The binder covers a patch made of a proline-containing loop, the start of the helix that follows it, and the end of a second helix nearby. This surface belongs to the target, a DUF3574 domain-containing protein from Kribbella.

Target sequence: MKQLGKIGATAALMMTAVAAPAAVALQQDDGPKLAGETWVRTELFFGTDRPGPDVTEYQFSRFVNDTVTPRFPDGLTVLSGNGQWKSDGKIVRERSKLVIILYPADGAAGSGKKIEEIRSAYEKQFQQESVLRTDSTEQVSF

Starting minibinder, 63 residues: MRLTPKETAERLARQWEAAGFEVLSMKYEPPEADGRVKVDALFELRRDGEIYNLPAAEELPPQ

Modelled complex:
Amino acid sequence: MKQLGKIGATAALMMTAVAAPAAVALQQDDGPKLAGETWVRTELFFGTDRPGPDVTEYQFSRFVNDTVTPRFPDGLTVLSGNGQWKSDGKIVRERSKLVIILYPADGAAGSGKKIEEIRSAYEKQFQQESVLRTDSTEQVSF
Amino acid sequence: MRLTPKETAERLARQWEAAGFEVLSMKYEPPEADGRVKVDALFELRRDGEIYNLPAAEELPPQ
């Protein structure tokens, strides 16, 4: 019984043998044929309420210019809306911003890192609990 | 009433205080040439023993 606890090297060897699982990439390639090339569409949902003064339209515009545009200079779209969600047991309503970014699927890892940098920067700068992120794939034509 | 940039920044500071922060200092810039922004300020704040450096701004209302 105690020898199993002392043979941690054996467990480490077995974990090494199992530690090379390929990332499972499930691809759906049999759907209807669509024109264009495969890109990722990322949507980021930004709230504007916080303790203290709300995030203003000016502040959000500057955040986009200073933090989003340098990472995705090829293009992005900003929409204004009214969001609501449950926070600490209450429905919170606030002005919201939706940022839509499209990027080639073959560069998604690098672009994904930039997306996370944008989320972290906004959350810290404007005391937001989370910037909601959704990702989908799109067939894109120019 | 049209507030000065200093008075506007002080109004923002009162909003931080109402939310439970102590305002330690503030720095603000004058309005931009486009006329849409009254003040853009950075506040040094304390709450529950922690220090924050947080931006706040005030815009002119639409016509």
């Amino acid at each position: 019984m105690k020898q199993l606890g002392k043979i941690g090297a054996t467990a480490a060897l077995m974990m090494t043998a199992v530690a090379a699982p390929a990332a499972v990439a499930l691809q759906q390639d049999d759907g209807p044929k669509l024109a264009g090339e495969t890109w990722v569409r990322t949507e980021l949902f930004f709230g504007t309420d916080r303790p203290g003064p709300d995030v203003t339209e000016y502040q959000f515009s500057r955040f986009v210019n200073d933090t989003v545009t340098p990472r995705f200079p090829d293009g992005l779209t900003v929409l204004s809306g009214n969001g609501q969600w449950k926070s600490d047991g209450k429905i919170v309503r606030e002005r919201s911003k939706l940022v839509i970014i499209l990027y080639p699927a073959d560069g998604a890892a690098g672009s994904g890192k930039k997306i996370e940098e944008i989320r972290s920067a906004y959350e810290k700068q404007f005391q937001q609990e989370s910037v909601l992120r959704t990702d989908s794939t799109e067939q894109v034509s120019f | 009433m049209r507030l000065t940039p200093k008075e506007t920044a002080e109004r923002l500071a009162r909003q931080w205080e109402a939310a439970g922060f102590e305002v330690l200092s503030m720095k603000y810039e004058p309005p931009e040439a486009d006329g849409r922004v009254k003040v853009d300020a950075l506040f040094e704040l304390r709450r529950d023993g922690e220090i924050y450096n947080l931006p706040a701004a005030e815009e002119l209302p639409p016509q």

All structures and binding outcomes here are computer predictions, not measurements. Each candidate is made from and compared with the baseline, the best design so far. Substitutions are always in the binder.

## Candidate 1

Could D40V and E59Q give the binder a tighter hold on the target?

Result: No, a looser predicted hold. Valine at strand position 40 still packs on target Y58, but loses aspartate's hydrogen bond to it and the salt bridge to target R62. Glutamine at 59 bonds to the target backbone but gives up packing on T56, E57 and Y58. Either loss could matter.

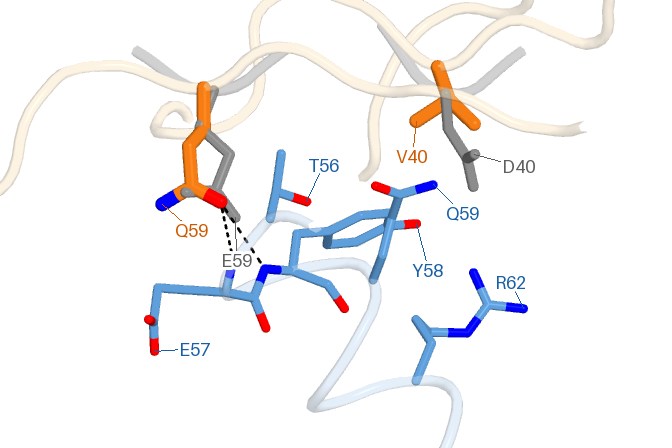
E59Q and D40V by target T56, E57, Y58, Q59 and R62, with old side chains gray, new ones orange and target residues blue. Each close-up shows one of several predicted models, with close polar atoms joined by dashes; a bond that most other predictions lack is treated as absent in the text.

## Candidate 2

Do L12A and A19R reduce binding to the target?

Result: Yes, sharply, in the prediction. In the baseline's first helix, L12 rests on target P53 and A19 on target P51. The candidate has no reliable placement; alanine may cover too little, or arginine may crowd the loop.

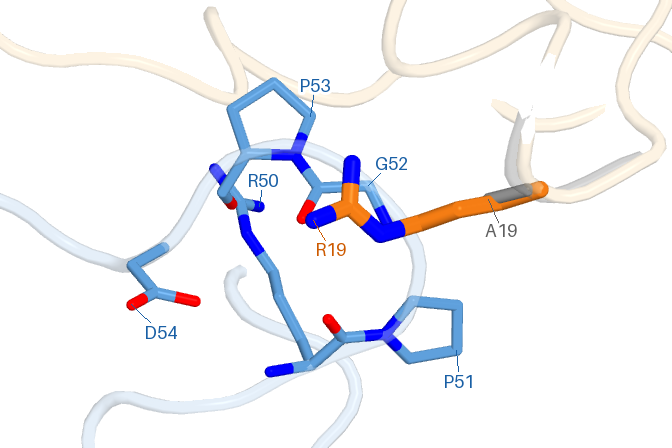
A19R, overlaid on the baseline pose, by target loop residues R50 to D54.

## Candidate 3

Up, down, or flat: binding after D40T and A56Q?

Result: Far down, as modelled, with no dependable pose. Threonine lacks the charge that pairs D40 with target R62, and glutamine may be too large where strand residue A56 meets target P53.

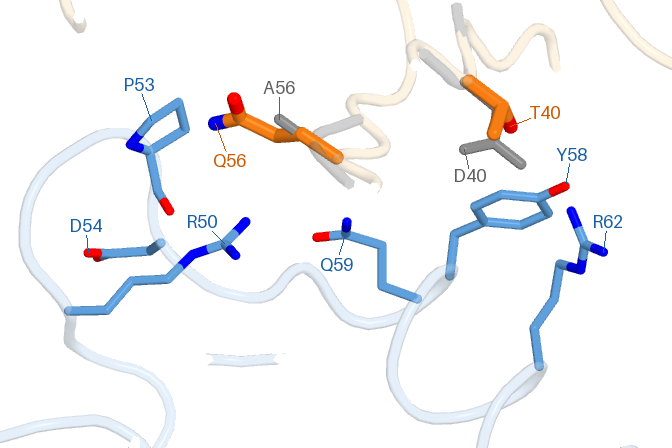
A56Q and D40T, overlaid on the baseline pose, near target P53, Y58 and R62.

## Candidate 4

With R47K and P55S, is binding tightened or loosened?

Result: Seemingly neither, in the model. Strand residue R47 only grazes target P51, and lysine makes no steady contact. Serine at strand position 55 keeps the backbone hydrogen bonds to target R50 and Q59, and trades proline's packing on Q125 and F126 for another bond to Q59. The baseline stays.

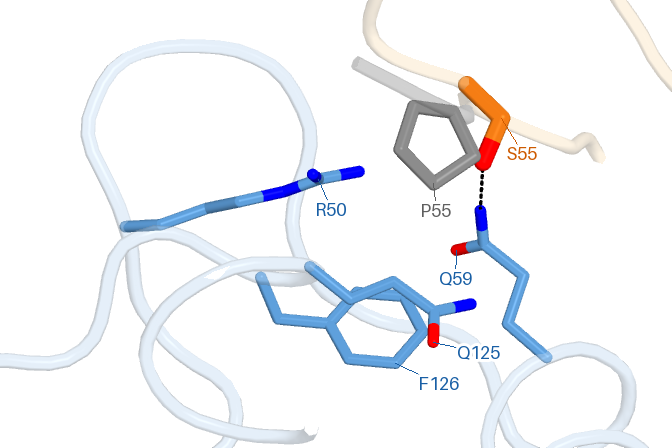
P55S among target R50, Q59, Q125 and F126.

## Candidate 5

Could E32N and R47I give the binder a tighter hold?

Result: No, a far looser predicted hold, with an uncertain pose. Binder loop residue E32 hydrogen-bonds to and packs on target Y58, which the shorter asparagine may not reach. R47 contributes little contact, but isoleucine could affect the binder's fold.

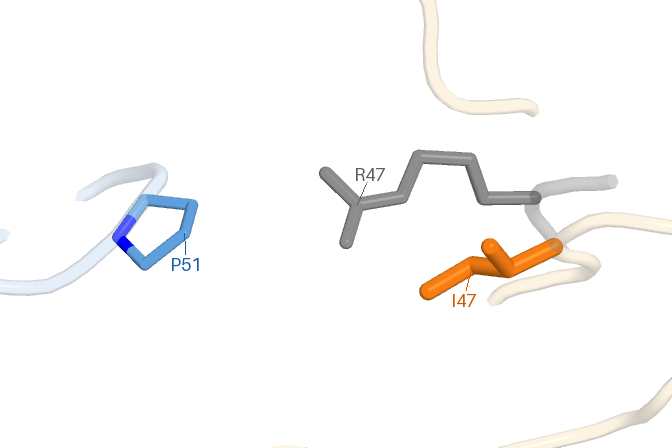
R47I, overlaid on the baseline pose, near target P51.

## Candidate 6

Do Q15L and E59N reduce binding?

Result: Yes, predicted binding falls steeply, and no convincing pose emerges. Helix residue Q15 lies against target P53, while strand residue E59 bonds to target Y58's backbone. A negative charge often suits a helix's start, so losing it may contribute.

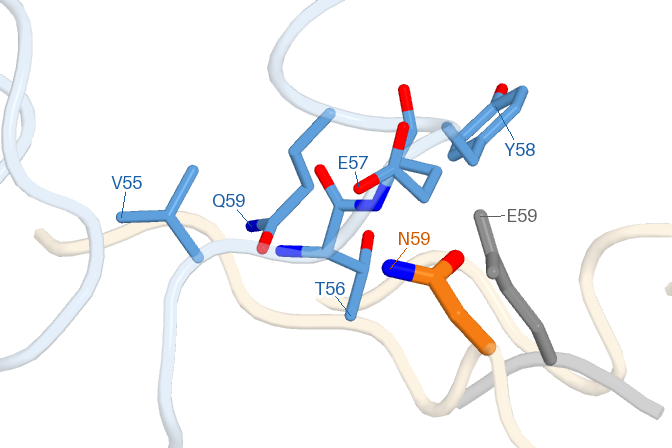
E59N, overlaid on the baseline pose, beside target V55 to Q59.

## Candidate 7

Up, down, or flat: binding after L12F and R47Y?

Result: Far down, by prediction. Aromatic rings replace the binder's leucine on target P53 and its arginine near target P51. Rings often suit proline, but these may not fit; without a trustworthy pose, the cause stays open.

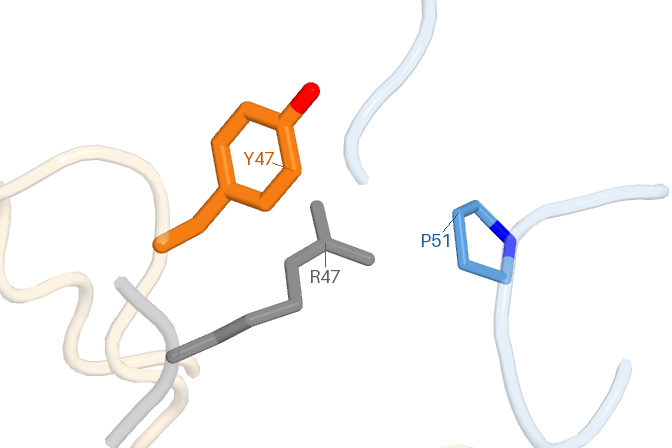
R47Y, overlaid on the baseline pose, near target P51.

## Candidate 8

With R47K and L54K, is binding tightened or loosened?

Result: Greatly loosened, by the look of the model, which cannot place the binder reliably. R47K is tolerated in candidate 4, so suspicion falls on L54K, which puts a charge where the strand's leucine packs on target Q127.

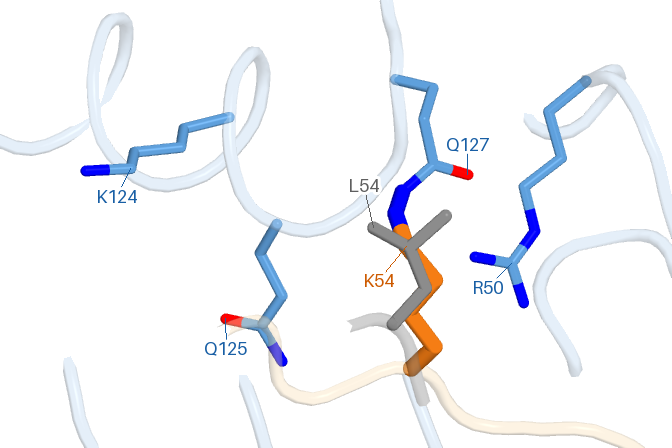
L54K near target R50, K124, Q125 and Q127.

## Candidate 9

Could D40R and A57I give the binder a tighter hold?

Result: No, a much looser computed hold, without a settled pose. Arginine at 40 would face target R62 with a like charge, and isoleucine may crowd the spot where strand residue A57 touches target Q59.

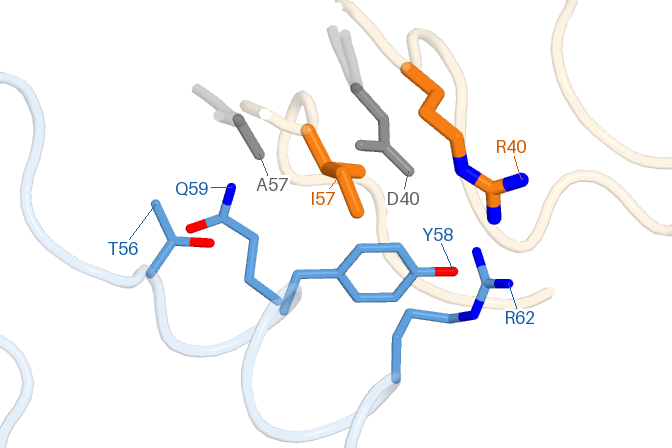
A57I and D40R near target T56, Y58, Q59 and R62.

## Candidate 10

Do A19G and E59D reduce binding?

Result: No, they increase predicted binding. The shorter aspartate keeps the charge and hydrogen-bonds to target T56 and the backbone of E57 and Y58, plausibly capping that helix. Glycine only brushes target P51 and G52, while binder W16 and F21 now pack on P51, and binder R36 on Y58. Either substitution may be responsible, and both enter the baseline.

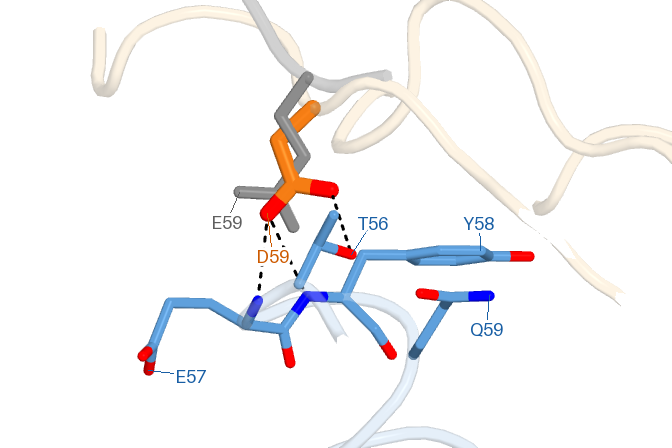
E59D beside target T56, E57, Y58 and Q59.

## Candidate 11

Up, down, or flat: binding after W16F and R47S?

Result: Far down in the prediction, with no reliable pose. Helix residue W16 spans target R50 through P53, and the smaller phenylalanine may cover that loop poorly. Serine replacing R47, at the interface's fringe, could also contribute.

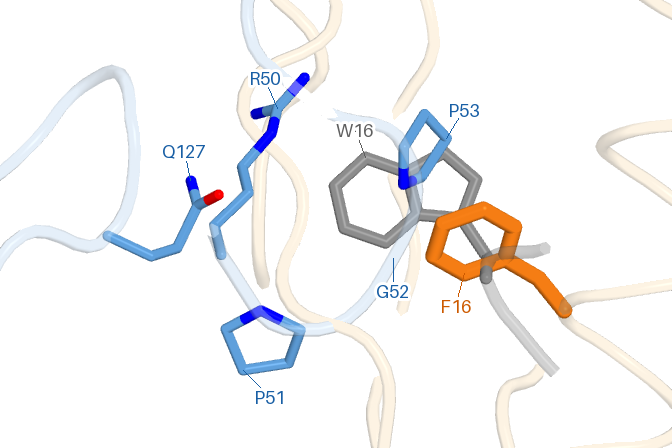
W16F, overlaid on the baseline pose, by target R50 to P53 and Q127.

## Candidate 12

With E32V and L54K, is binding tightened or loosened?

Result: Greatly loosened, as computed, leaving the pose unclear. Binder E32 packs on target Y58, and L54 on target Q127. A second large drop with L54K adds to the suspicion, though valine's part is not isolated.

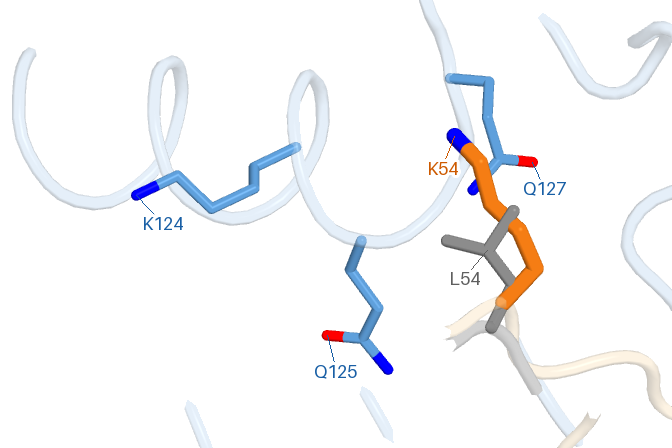
L54K, overlaid on the baseline pose, near target K124, Q125 and Q127.

## Candidate 13

Could E29M and L54M give the binder a tighter hold?

Result: No, a far looser predicted hold, and no dependable placement. Methionine cannot make strand residue E29's salt bridge with target R62. At 54 it stays hydrophobic, but may lack the shape that fits leucine against target Q127.

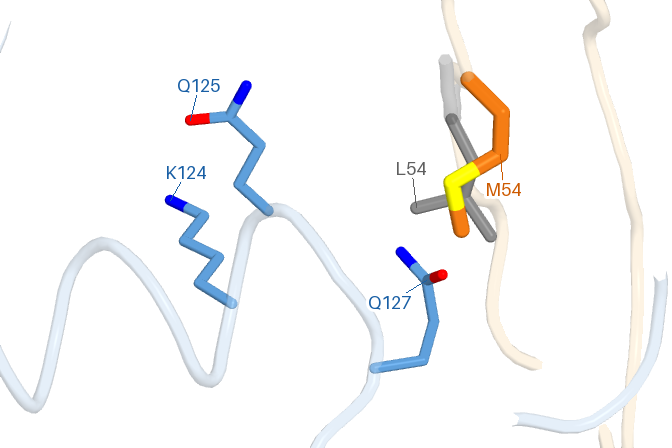
L54M near target K124, Q125 and Q127.

## Candidate 14

Do F21Y and K38W reduce binding?

Result: No, modelled binding increases, and both are carried forward. Binder loop residue F21 packs on target P51, whereas tyrosine only skims P51 and Q127. Strand position 38 has no steady target contact before or after, and binder E32 stops packing on Y58. These contacts do not explain the gain.

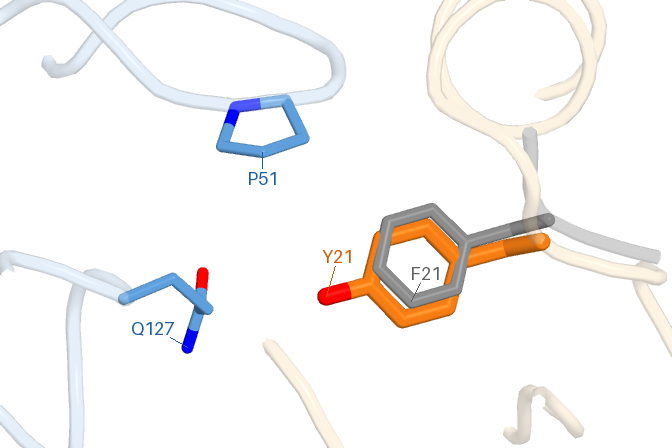
F21Y near target P51 and Q127.

## Candidate 15

Up, down, or flat: binding after A33E and P55G?

Result: Up, in the prediction, so both join the baseline. Loop position 33 makes no steady target contact either way. Glycine gives up proline's packing on target Q125, keeps the backbone bond to R50 and regains one to Q59. Its flexibility may help align the strand, though A33E could act indirectly.

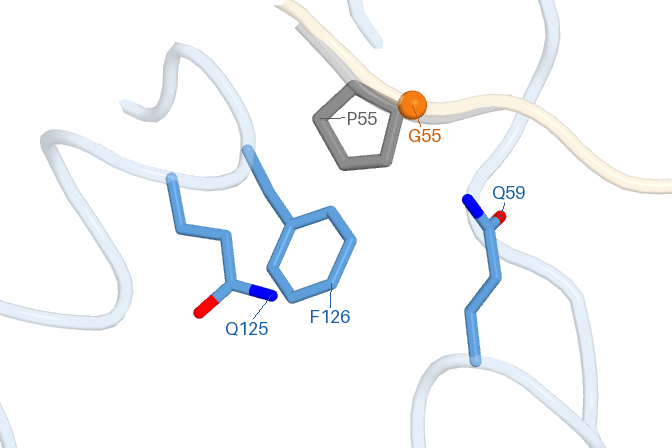
P55G near target Q59, Q125 and F126.

## Candidate 16

With G55D and A57T, is binding tightened or loosened?

Result: Loosened, by the look of the model. Aspartate keeps the backbone bonds to target R50 and Q59. Threonine keeps alanine's contact with Q59, adding a hydrogen bond to T56 and packing on Y58. However, binder D40 loses its bond and packing with Y58, and D59 its packing there, suggesting that added bulk displaces useful contacts.

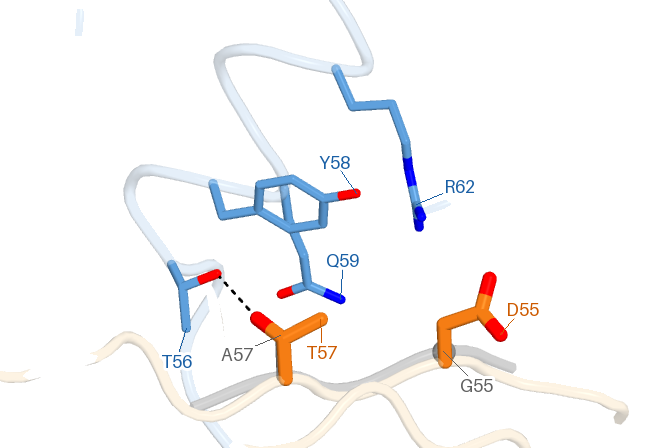
A57T and G55D by target T56, Y58, Q59 and R62.

## What this target wants

Candidate 15 is the best design, predicted to bind far better than the start, with a confidently modelled interface. It carries A19G, F21Y, A33E, K38W, P55G and E59D.

Final sequence: MRLTPKETAERLARQWEAGGYEVLSMKYEPPEEDGRVWVDALFELRRDGEIYNLGAAEDLPPQ

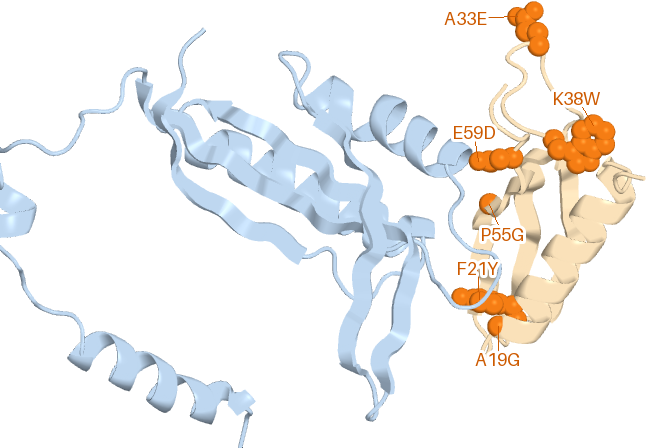
The final complex, with the target pale blue, the binder pale orange and changed side chains as orange spheres.

Because substitutions come in pairs, individual preferences remain inferences. Over the target's P51 to P53 loop, the predictions favor close packing by binder L12, Q15, W16, Y21 and A56. Around target Y58 and R62, they favor an acidic D40, supported by R36 and V37. At the start of that helix, they favor a short acid, D59.

Along the binder's third strand, they favor leucine at 54 against target Q127, backbone hydrogen bonding from 55, where glycine serves well, and small alanines at 56 and 57. The predictions advise against removing the negative charges at binder 29, 40 and 59, putting lysine at 54, shrinking W16 or enlarging those alanines.